Q: The target is FhaA, an FHA-domain protein from Mycobacteriales.

Target sequence: MCPLALRARPSNDRLTPTKAVTGGYGSAGTSVTLQLDDGSGRTYQLREGSNIIGRGQDAQFRLPDTGVSRRHLEIRWDGQVALLADLNSTNGTTVNNAPVQEWQLADGDVIRLGHSEIIVRMH

Starting antibody Fv, numbered sequentially along each chain: VH: QVQLQESGAELVRPGASVKLSCKASGYTFTNSDINWVKQRPGQGLEWIGNISPYDGYTNYNQKFKDKATLTVDKSSNTAYIQLSSPTSEDSAVYYCTRDTIALDYWGQGTTLTVSA VL: DIQLTQSPALMSASPGEKVTMTCSASSSVYYMYWYQQKPRSSPKPWIYLTSKLASGVPARFSGSGSGTSYSLTISSMEAEDAATYYCQQARGTLYTFGGGTKLELK

Predicted complex (target, then binder):
Amino acid sequence: MCPLALRARPSNDRLTPTKAVTGGYGSAGTSVTLQLDDGSGRTYQLREGSNIIGRGQDAQFRLPDTGVSRRHLEIRWDGQVALLADLNSTNGTTVNNAPVQEWQLADGDVIRLGHSEIIVRMH
Amino acid sequence: QVQLQESGAELVRPGASVKLSCKASGYTFTNSDINWVKQRPGQGLEWIGNISPYDGYTNYNQKFKDKATLTVDKSSNTAYIQLSSPTSEDSAVYYCTRDTIALDYWGQGTTLTVSA
Amino acid sequence: DIQLTQSPALMSASPGEKVTMTCSASSSVYYMYWYQQKPRSSPKPWIYLTSKLASGVPARFSGSGSGTSYSLTISSMEAEDAATYYCQQARGTLYTFGGGTKLELK
Repeated sequence: MCPLALRARPSNDRLTPTKAVTGGYGSAGTSVTLQLDDGSGRTYQLREGSNIIGRGQDAQFRLPDTGVSRRHLEIRWDGQVALLADLNSTNGTTVNNAPVQEWQLADGDVIRLGHSEIIVRMH
Repeated sequence: QVQLQESGAELVRPGASVKLSCKASGYTFTNSDINWVKQRPGQGLEWIGNISPYDGYTNYNQKFKDKATLTVDKSSNTAYIQLSSPTSEDSAVYYCTRDTIALDYWGQGTTLTVSA
Repeated sequence: DIQLTQSPALMSASPGEKVTMTCSASSSVYYMYWYQQKPRSSPKPWIYLTSKLASGVPARFSGSGSGTSYSLTISSMEAEDAATYYCQQARGTLYTFGGGTKLELK
């Protein structure tokens, strides 16, 4: 069963194919920022490639939440598509209140893991 | 340009451990997982497992967990698969492939022949 | 552990014919990926995230599906489309390939 009702959509019409493209788009300015919704103001801007979110020391966006696995989820970013994958976490991942294992993110998506909430900002 | 260069063909005897390599270039090696895929002659694709070059974390297909060991060397941008106690059923082409949104770049494949 | 069953295993089509092949999953998945492989060549990414075409893939190809049922369609067969097509899923941390559909030019 696919959580189609909660699937996020990209905010622009231009999509980059998955082949590795050495040339960028002349209008490529899209960025994706994760905003931790706990009053701290913490943010994390996705880097190209793999971005690990979790409680462990090696996570790119580290959350001090005991309900979050050491490597909880990954967001892969190629400049146009942000693909979330749950890394077989203990407590799972939801996007917009729907359980997910793999999901294409869109602006305004709300990711929940453990007791933490992350708001996706795509500019 | 992205390239995955695999090691050359191998001919081994049963039981002689073998290690195949996959050298990456044209992108930041630590930013994307490397997957290994097996294809026996005239057969389909089998996923063996993957490894993160960032932290060395691995996932294995249960079928291969006692057969294959995946490692990386960040200093040489090289991924490895080691096959323990090879048998004739391990004779196949072994591909390494880069995982971004999909398996987007593939090595040329390494042919392993296990003969008695 | 999710198994993917591709149907048919072997099919033929004449130039200009519509081609549809299917990939069935043993339990629900979120996205399907497709790869094209020609003899003596490495697989190439073809369709990702169920319906998006990889770079260089002709517009006559399309992908669709949800849940346990997915398909790859060629609107009008061309000689160069003769190949084996594999579906692949990545639910959780474990990947699975289908057994392949070999498409031959009639």

All structures and binding changes here are computed, and none is confirmed by measurement.

VL Tyr31 packs against target Glu102 and hydrogen-bonds to the Gln104 backbone. Does VL Y31W at least match the parent sequence?

A: No, its predicted binding falls short. Trp31 contacts target Leu83 and hydrogen-bonds to Glu102 in a shifted pose, but loses the Gln104 bond, which probably needs tyrosine's hydroxyl.

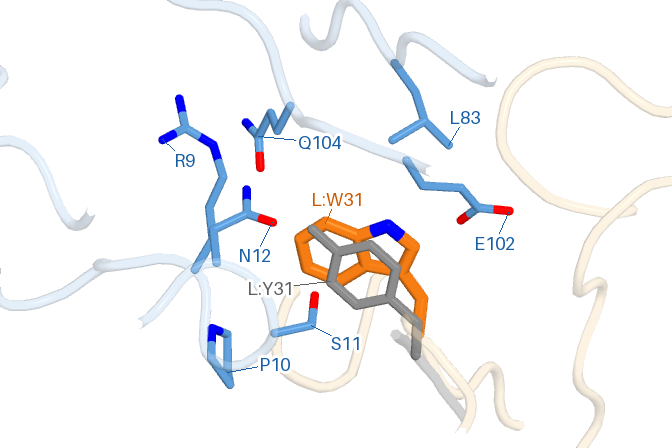
VL Y31W near target Leu83, Glu102 and Gln104, with the old side chain gray, the new one orange and the target blue. Dashes in these pictures mark polar contacts in a single prediction; some don't hold up in repeat predictions, and the text doesn't count them.

Q: VH Asn31 hydrogen-bonds to the target backbone at Glu48 and Ser50, and VH Asp33 salt-bridges Arg76 near Glu74. VH Asp104 and VL Ser55 make no stable contact. Is VH N31K+D33G+D104W with VL S55L predicted to bind more strongly?

A: No, it appears far weaker, with no reliable pose. Losing the salt bridge may contribute, but the mutations cannot be separated.

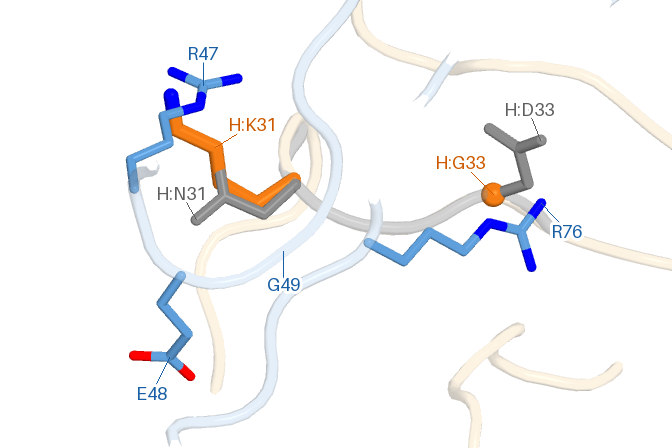
VH N31K+D33G overlaid on the parent pose, near target Arg47, Glu48 and Arg76.

Q: VH Tyr57 rests against target Arg71. How would binding shift with VH Y57D?

A: It would likely weaken sharply, and no dependable pose emerges. Although aspartate complements arginine's charge, this spot seems to need the ring's broad surface.

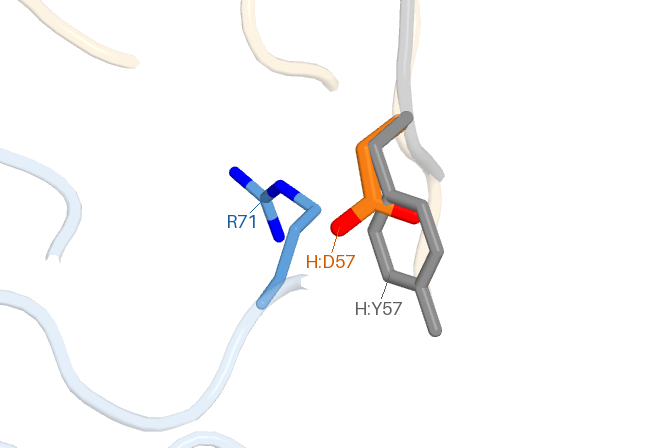
VH Y57D overlaid on the parent pose, beside target Arg71.

Q: VH Tyr54 packs against target Asp58 and Gln60 and bonds to the Asp58 backbone. VL Gly92 grazes target Asp86 and Gln101, while VH Tyr105 has no stable contact. Does VH Y54L+Y105S with VL Y31F+G92T, again changing Tyr31, keep up with the parent?

A: No, it is predicted to fall short. The pose moves, VH Leu54 only brushes its neighbors, and VL Phe31 contacts target Leu15 and Leu83. Both lose their hydrogen bonds, a plausible cause. VH Ser105 and VL Thr92 make no lasting contact.

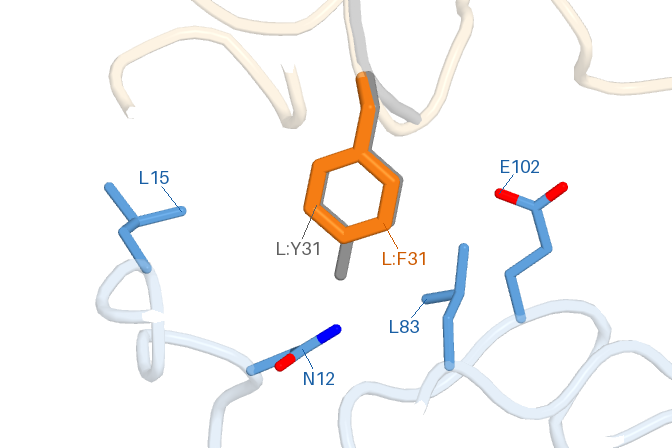
VL Y31F near target Leu15, Leu83 and Glu102, with the parent overlaid on the new pose.

Q: VL Ala90 grazes target Glu102, which VL Tyr31 also contacts, and VL Arg91 packs against Gln101. Is VL Y31V+A90D+R91L predicted to bind more strongly?

A: No, it appears much weaker and has no trustworthy pose. Removing a ring and a positive charge while adding an acid near target Glu102 could all contribute.

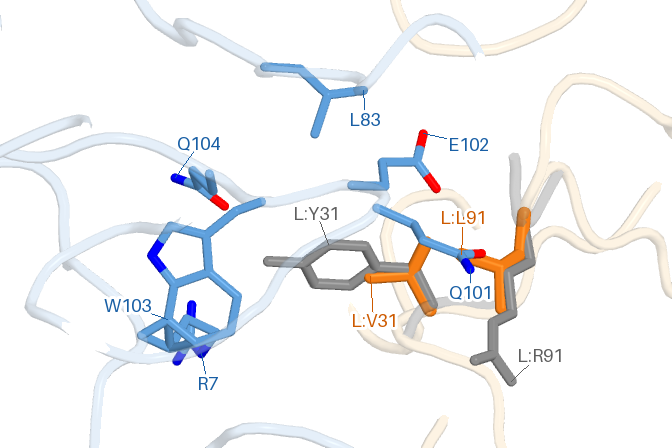
VL Y31V+R91L overlaid on the parent pose, near target Gln101, Glu102 and Gln104.

Q: VH Ala102 has no stable target contact. What would VH A102N do to binding?

A: It would probably stay about the same. The pose moves, but asparagine finds no partner either. The parent keeps alanine.

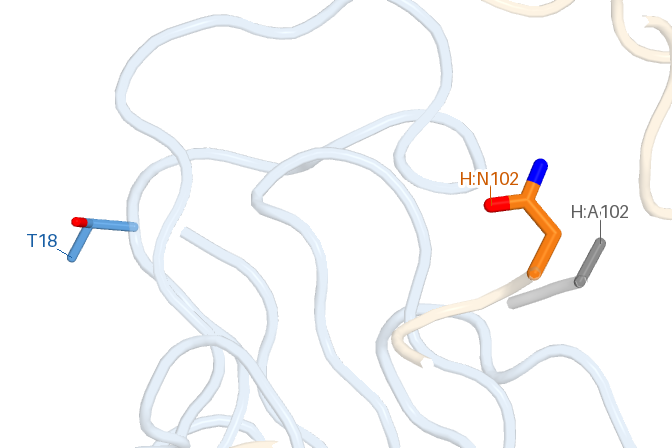
VH A102N with target Thr18.

Q: VH Asp55 salt-bridges target Arg71 but lies near the like-charged Asp58. Is VH D55P at least as good as the parent?

A: Yes, it is predicted to surpass it and becomes the parent sequence. Proline packs against target Asp58. In the shifted pose, VH Arg98 salt-bridges Glu48 and VH Asn31 meets Arg47, though VH Tyr54 loses its hydrogen bond. Relief of charge repulsion may outweigh the lost Arg71 bridge.

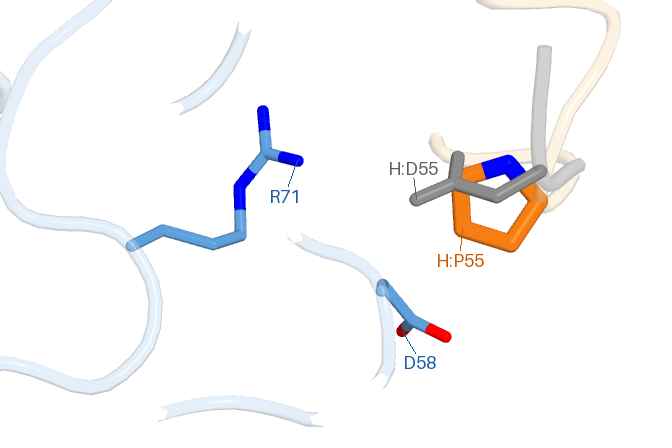
VH D55P beside target Asp58 and Arg71.

Q: VH Asp33 pairs with target Arg76, VH Pro55 touches Asp58, and VL Tyr30 lies against Gln101 and Glu102. Is VH D33E+P55D with VL Y30K predicted to bind more strongly?

A: Yes, it appears stronger and is carried forward. VH Glu33 keeps the Arg76 bridge, VH Asp55 regains Arg71, and VL Lys30 packs against target Glu102 and Trp103. Since position 55 simply reverts, the gain probably comes from the other mutations, perhaps from lysine suiting an acidic neighbor.

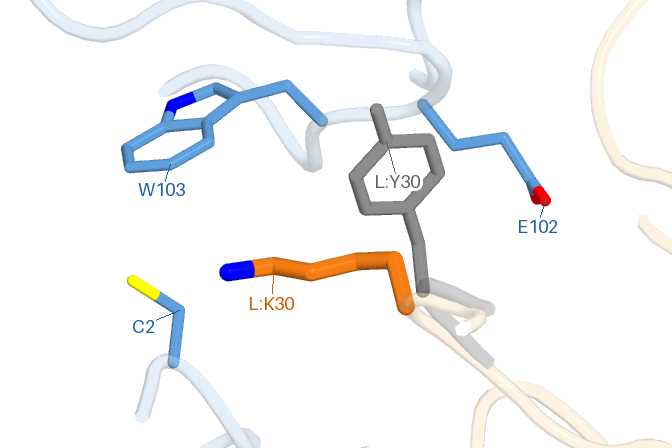
VL Y30K near target Glu102 and Trp103, with the parent overlaid on the new pose.

Q: VH Ser52 only brushes target Arg71. How would binding respond to VH S52Y?

A: It would probably strengthen, making this the parent sequence. Tyrosine packs against target Ser50 and Ile52 and hydrogen-bonds to Gln60 and the Ser50 backbone. It seems to fill space that serine leaves empty, outweighing contacts that VH Tyr54 loses as the pose adjusts.

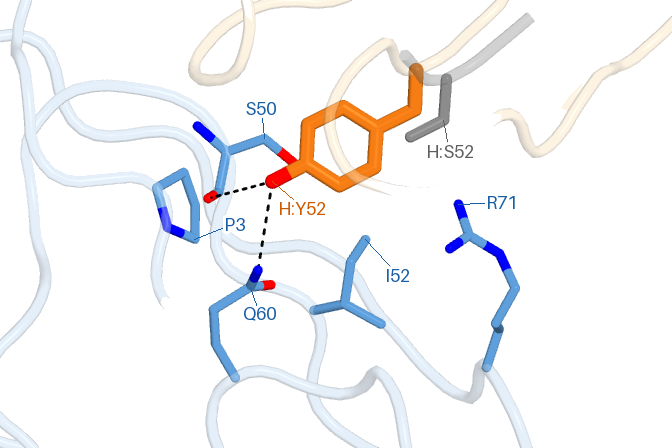
VH S52Y among target Ser50, Ile52, Gln60 and Arg71.

Q: VH Tyr52 holds those contacts, VL Tyr31 spans target Leu83 and Glu102 through Gln104, VL Arg91 touches Gln101, and VH Tyr105 has no stable contact. Does VH Y52K+Y105H with VL Y31V+R91T measure up to the parent?

A: No, it is predicted to fall far short, without a reliable pose. Removing interface tyrosines from both chains is a likely cause, though neither is isolated.

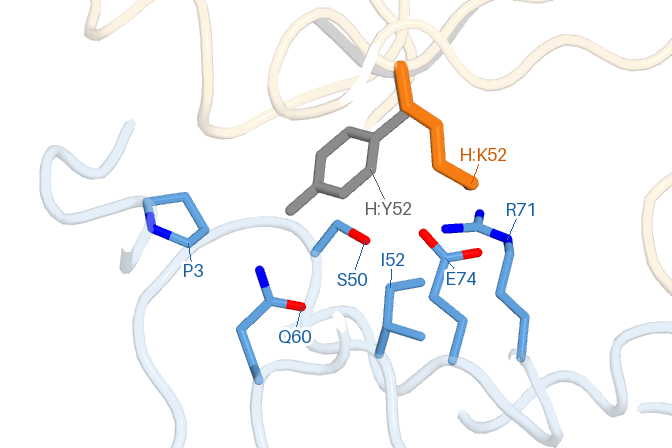
VH Y52K overlaid on the parent pose, near target Ser50, Ile52 and Gln60.

Q: The backbone of VH Thr100 hydrogen-bonds to target Arg76. Is VH T100R predicted to bind more strongly?

A: No, it appears far weaker. Arginine salt-bridges target Glu48 and packs against Gly49, but the pose shifts and the Arg76 bond disappears. The new bridge may not repay that disruption.

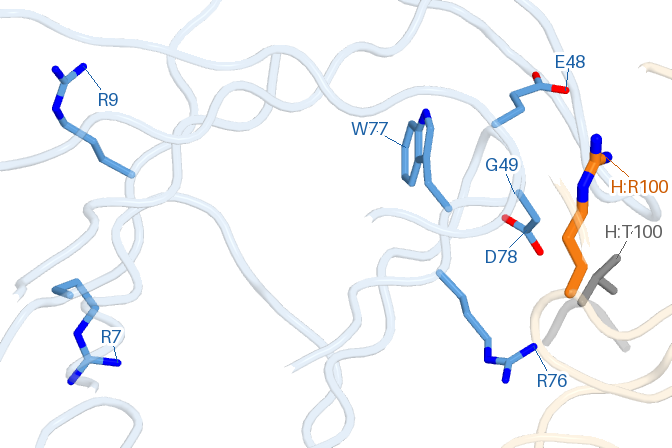
VH T100R near target Glu48, Gly49 and Arg76.

Q: VH Asp99 salt-bridges target Arg76, while VH Thr100 and VL Tyr95 hydrogen-bond to it. VH Leu103 has no stable contact. How would binding change with VH D99E+T100R+L103F and VL Y95R?

A: It would probably strengthen, and this mutant becomes the parent sequence. VH Arg100 now both bridges target Glu48 and keeps the backbone bond to Arg76. VH Glu99 retains its salt bridge, and its extra length may permit this arrangement, though no mutant isolates it. VH Phe103 makes no lasting contact. The gain comes despite VL Arg95 sitting near the like-charged Arg76 and VH Glu33 losing its bridge.

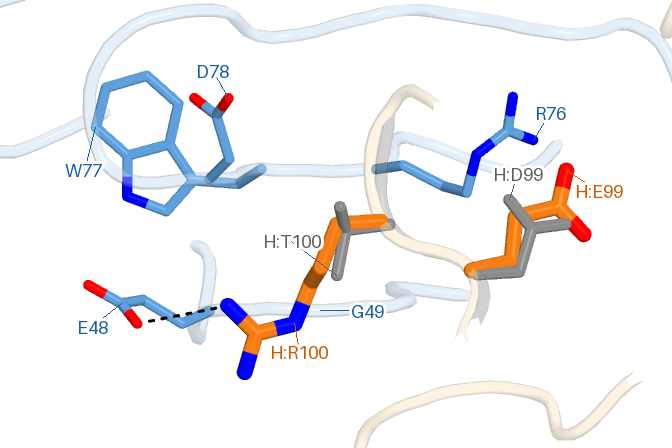
VH D99E+T100R near target Glu48, Gly49 and Arg76, with the parent overlaid on the new pose.

Q: VH Asn31 bonds to target Arg47, Glu48 and Ser50, VH Glu33 to Ser50, and VH Tyr52 to Arg47, Ser50 and Gln60. VL Lys52 grazes target Leu15 and Gln104. Does VH N31R+E33Q+Y52I with VL K52F at least equal the parent?

A: No, its predicted binding is far weaker. VH Arg31 crowds target Arg47, and VH Ile52 loses tyrosine's network. These changes probably outweigh new contacts, including VH Gln33 with target Glu74 and VL Phe52 with Pro17.

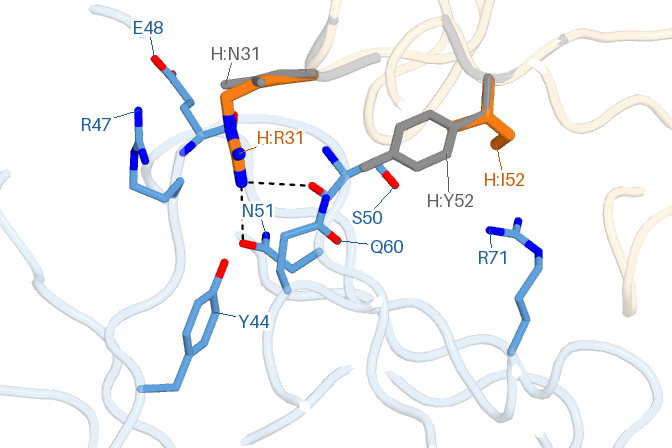
VH N31R+Y52I near target Arg47, Ser50 and Gln60, with the parent overlaid on the new pose.

Q: VL Arg91 packs against target Gln101 and Glu102. Is VL R91Y predicted to bind more strongly?

A: No, it appears weaker. Tyrosine keeps only Gln101, VL Lys30 loses its backbone bond to target Glu102, and VH Ile101 loses Val81. Positive charge probably suits Glu102 better.

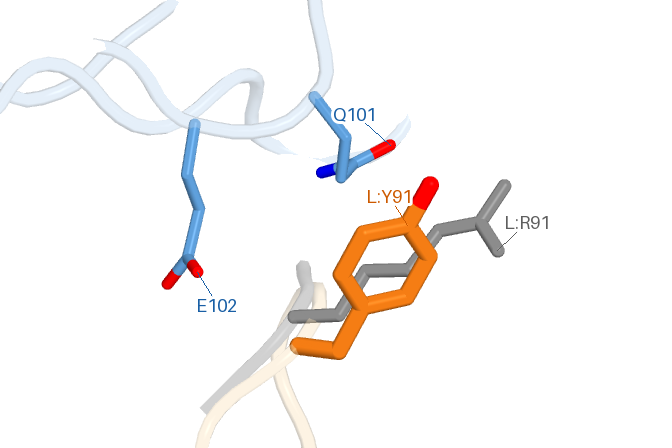
VL R91Y beside target Gln101 and Glu102.

Q: VL Lys30 packs against target Glu102 and Trp103, and its backbone bonds to Glu102. How would binding shift with VL K30Y?

A: It would likely weaken. Tyrosine contacts target Gln101 and Glu102, but the Trp103 contact and backbone bond vanish, and VL Arg91 leaves Glu102. This reversal suggests that lysine contributed to the earlier gain.

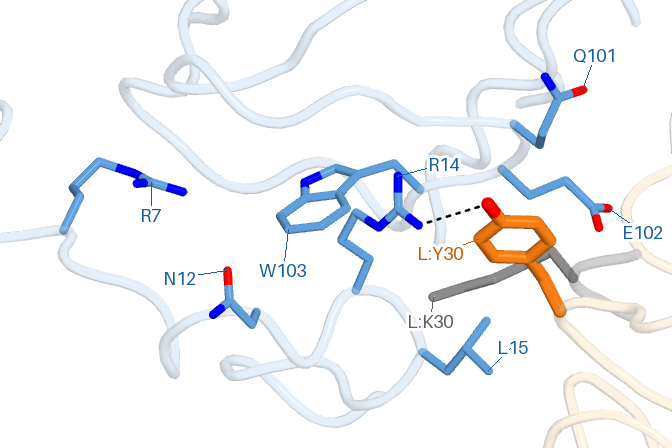
VL K30Y near target Gln101, Glu102 and Trp103.

Q: Which sequence is best overall?

A: The current parent, carrying VH D33E+S52Y+D99E+T100R+L103F and VL Y30K+Y95R. It has a confidently modelled interface and is predicted to bind far better than the start.

Final sequence: VH: QVQLQESGAELVRPGASVKLSCKASGYTFTNSEINWVKQRPGQGLEWIGNIYPYDGYTNYNQKFKDKATLTVDKSSNTAYIQLSSPTSEDSAVYYCTRERIAFDYWGQGTTLTVSA VL: DIQLTQSPALMSASPGEKVTMTCSASSSVKYMYWYQQKPRSSPKPWIYLTSKLASGVPARFSGSGSGTSYSLTISSMEAEDAATYYCQQARGTLRTFGGGTKLELK

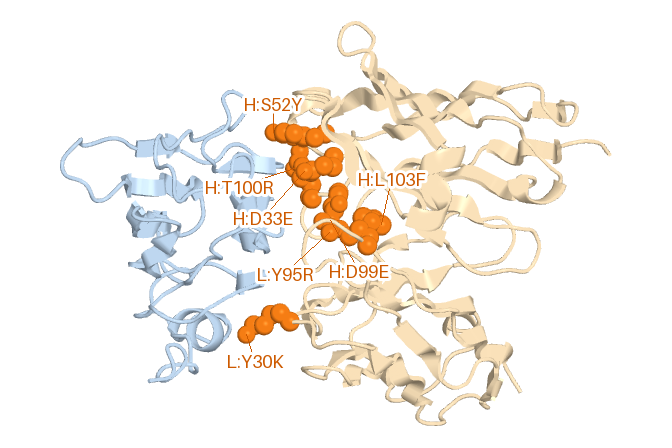
The final complex, with the target pale blue, the binder pale orange and side chains that differ from the start as orange spheres.

Q: What does this target want from a binder?

A: The predictions favor tyrosines at VH 52, against target Ser50, Ile52 and Gln60; at VH 57, against Arg71; and at VL 31, reaching the Gln104 backbone. Near target Glu102, they favor lysine at VL 30 and arginine at VL 91. Around target Arg76, the best model has an acid at VH 99, a backbone bond from VH 100, and hydrophobic VH Ile101 extending to Val81 and Leu83.

They disfavor replacing those tyrosines, putting rings at VL 30 or 91, and possibly placing positive charge at VH 31 beside target Arg47. Arginine at VH 100 is favored only with accompanying mutations, where its backbone bond to target Arg76 survives.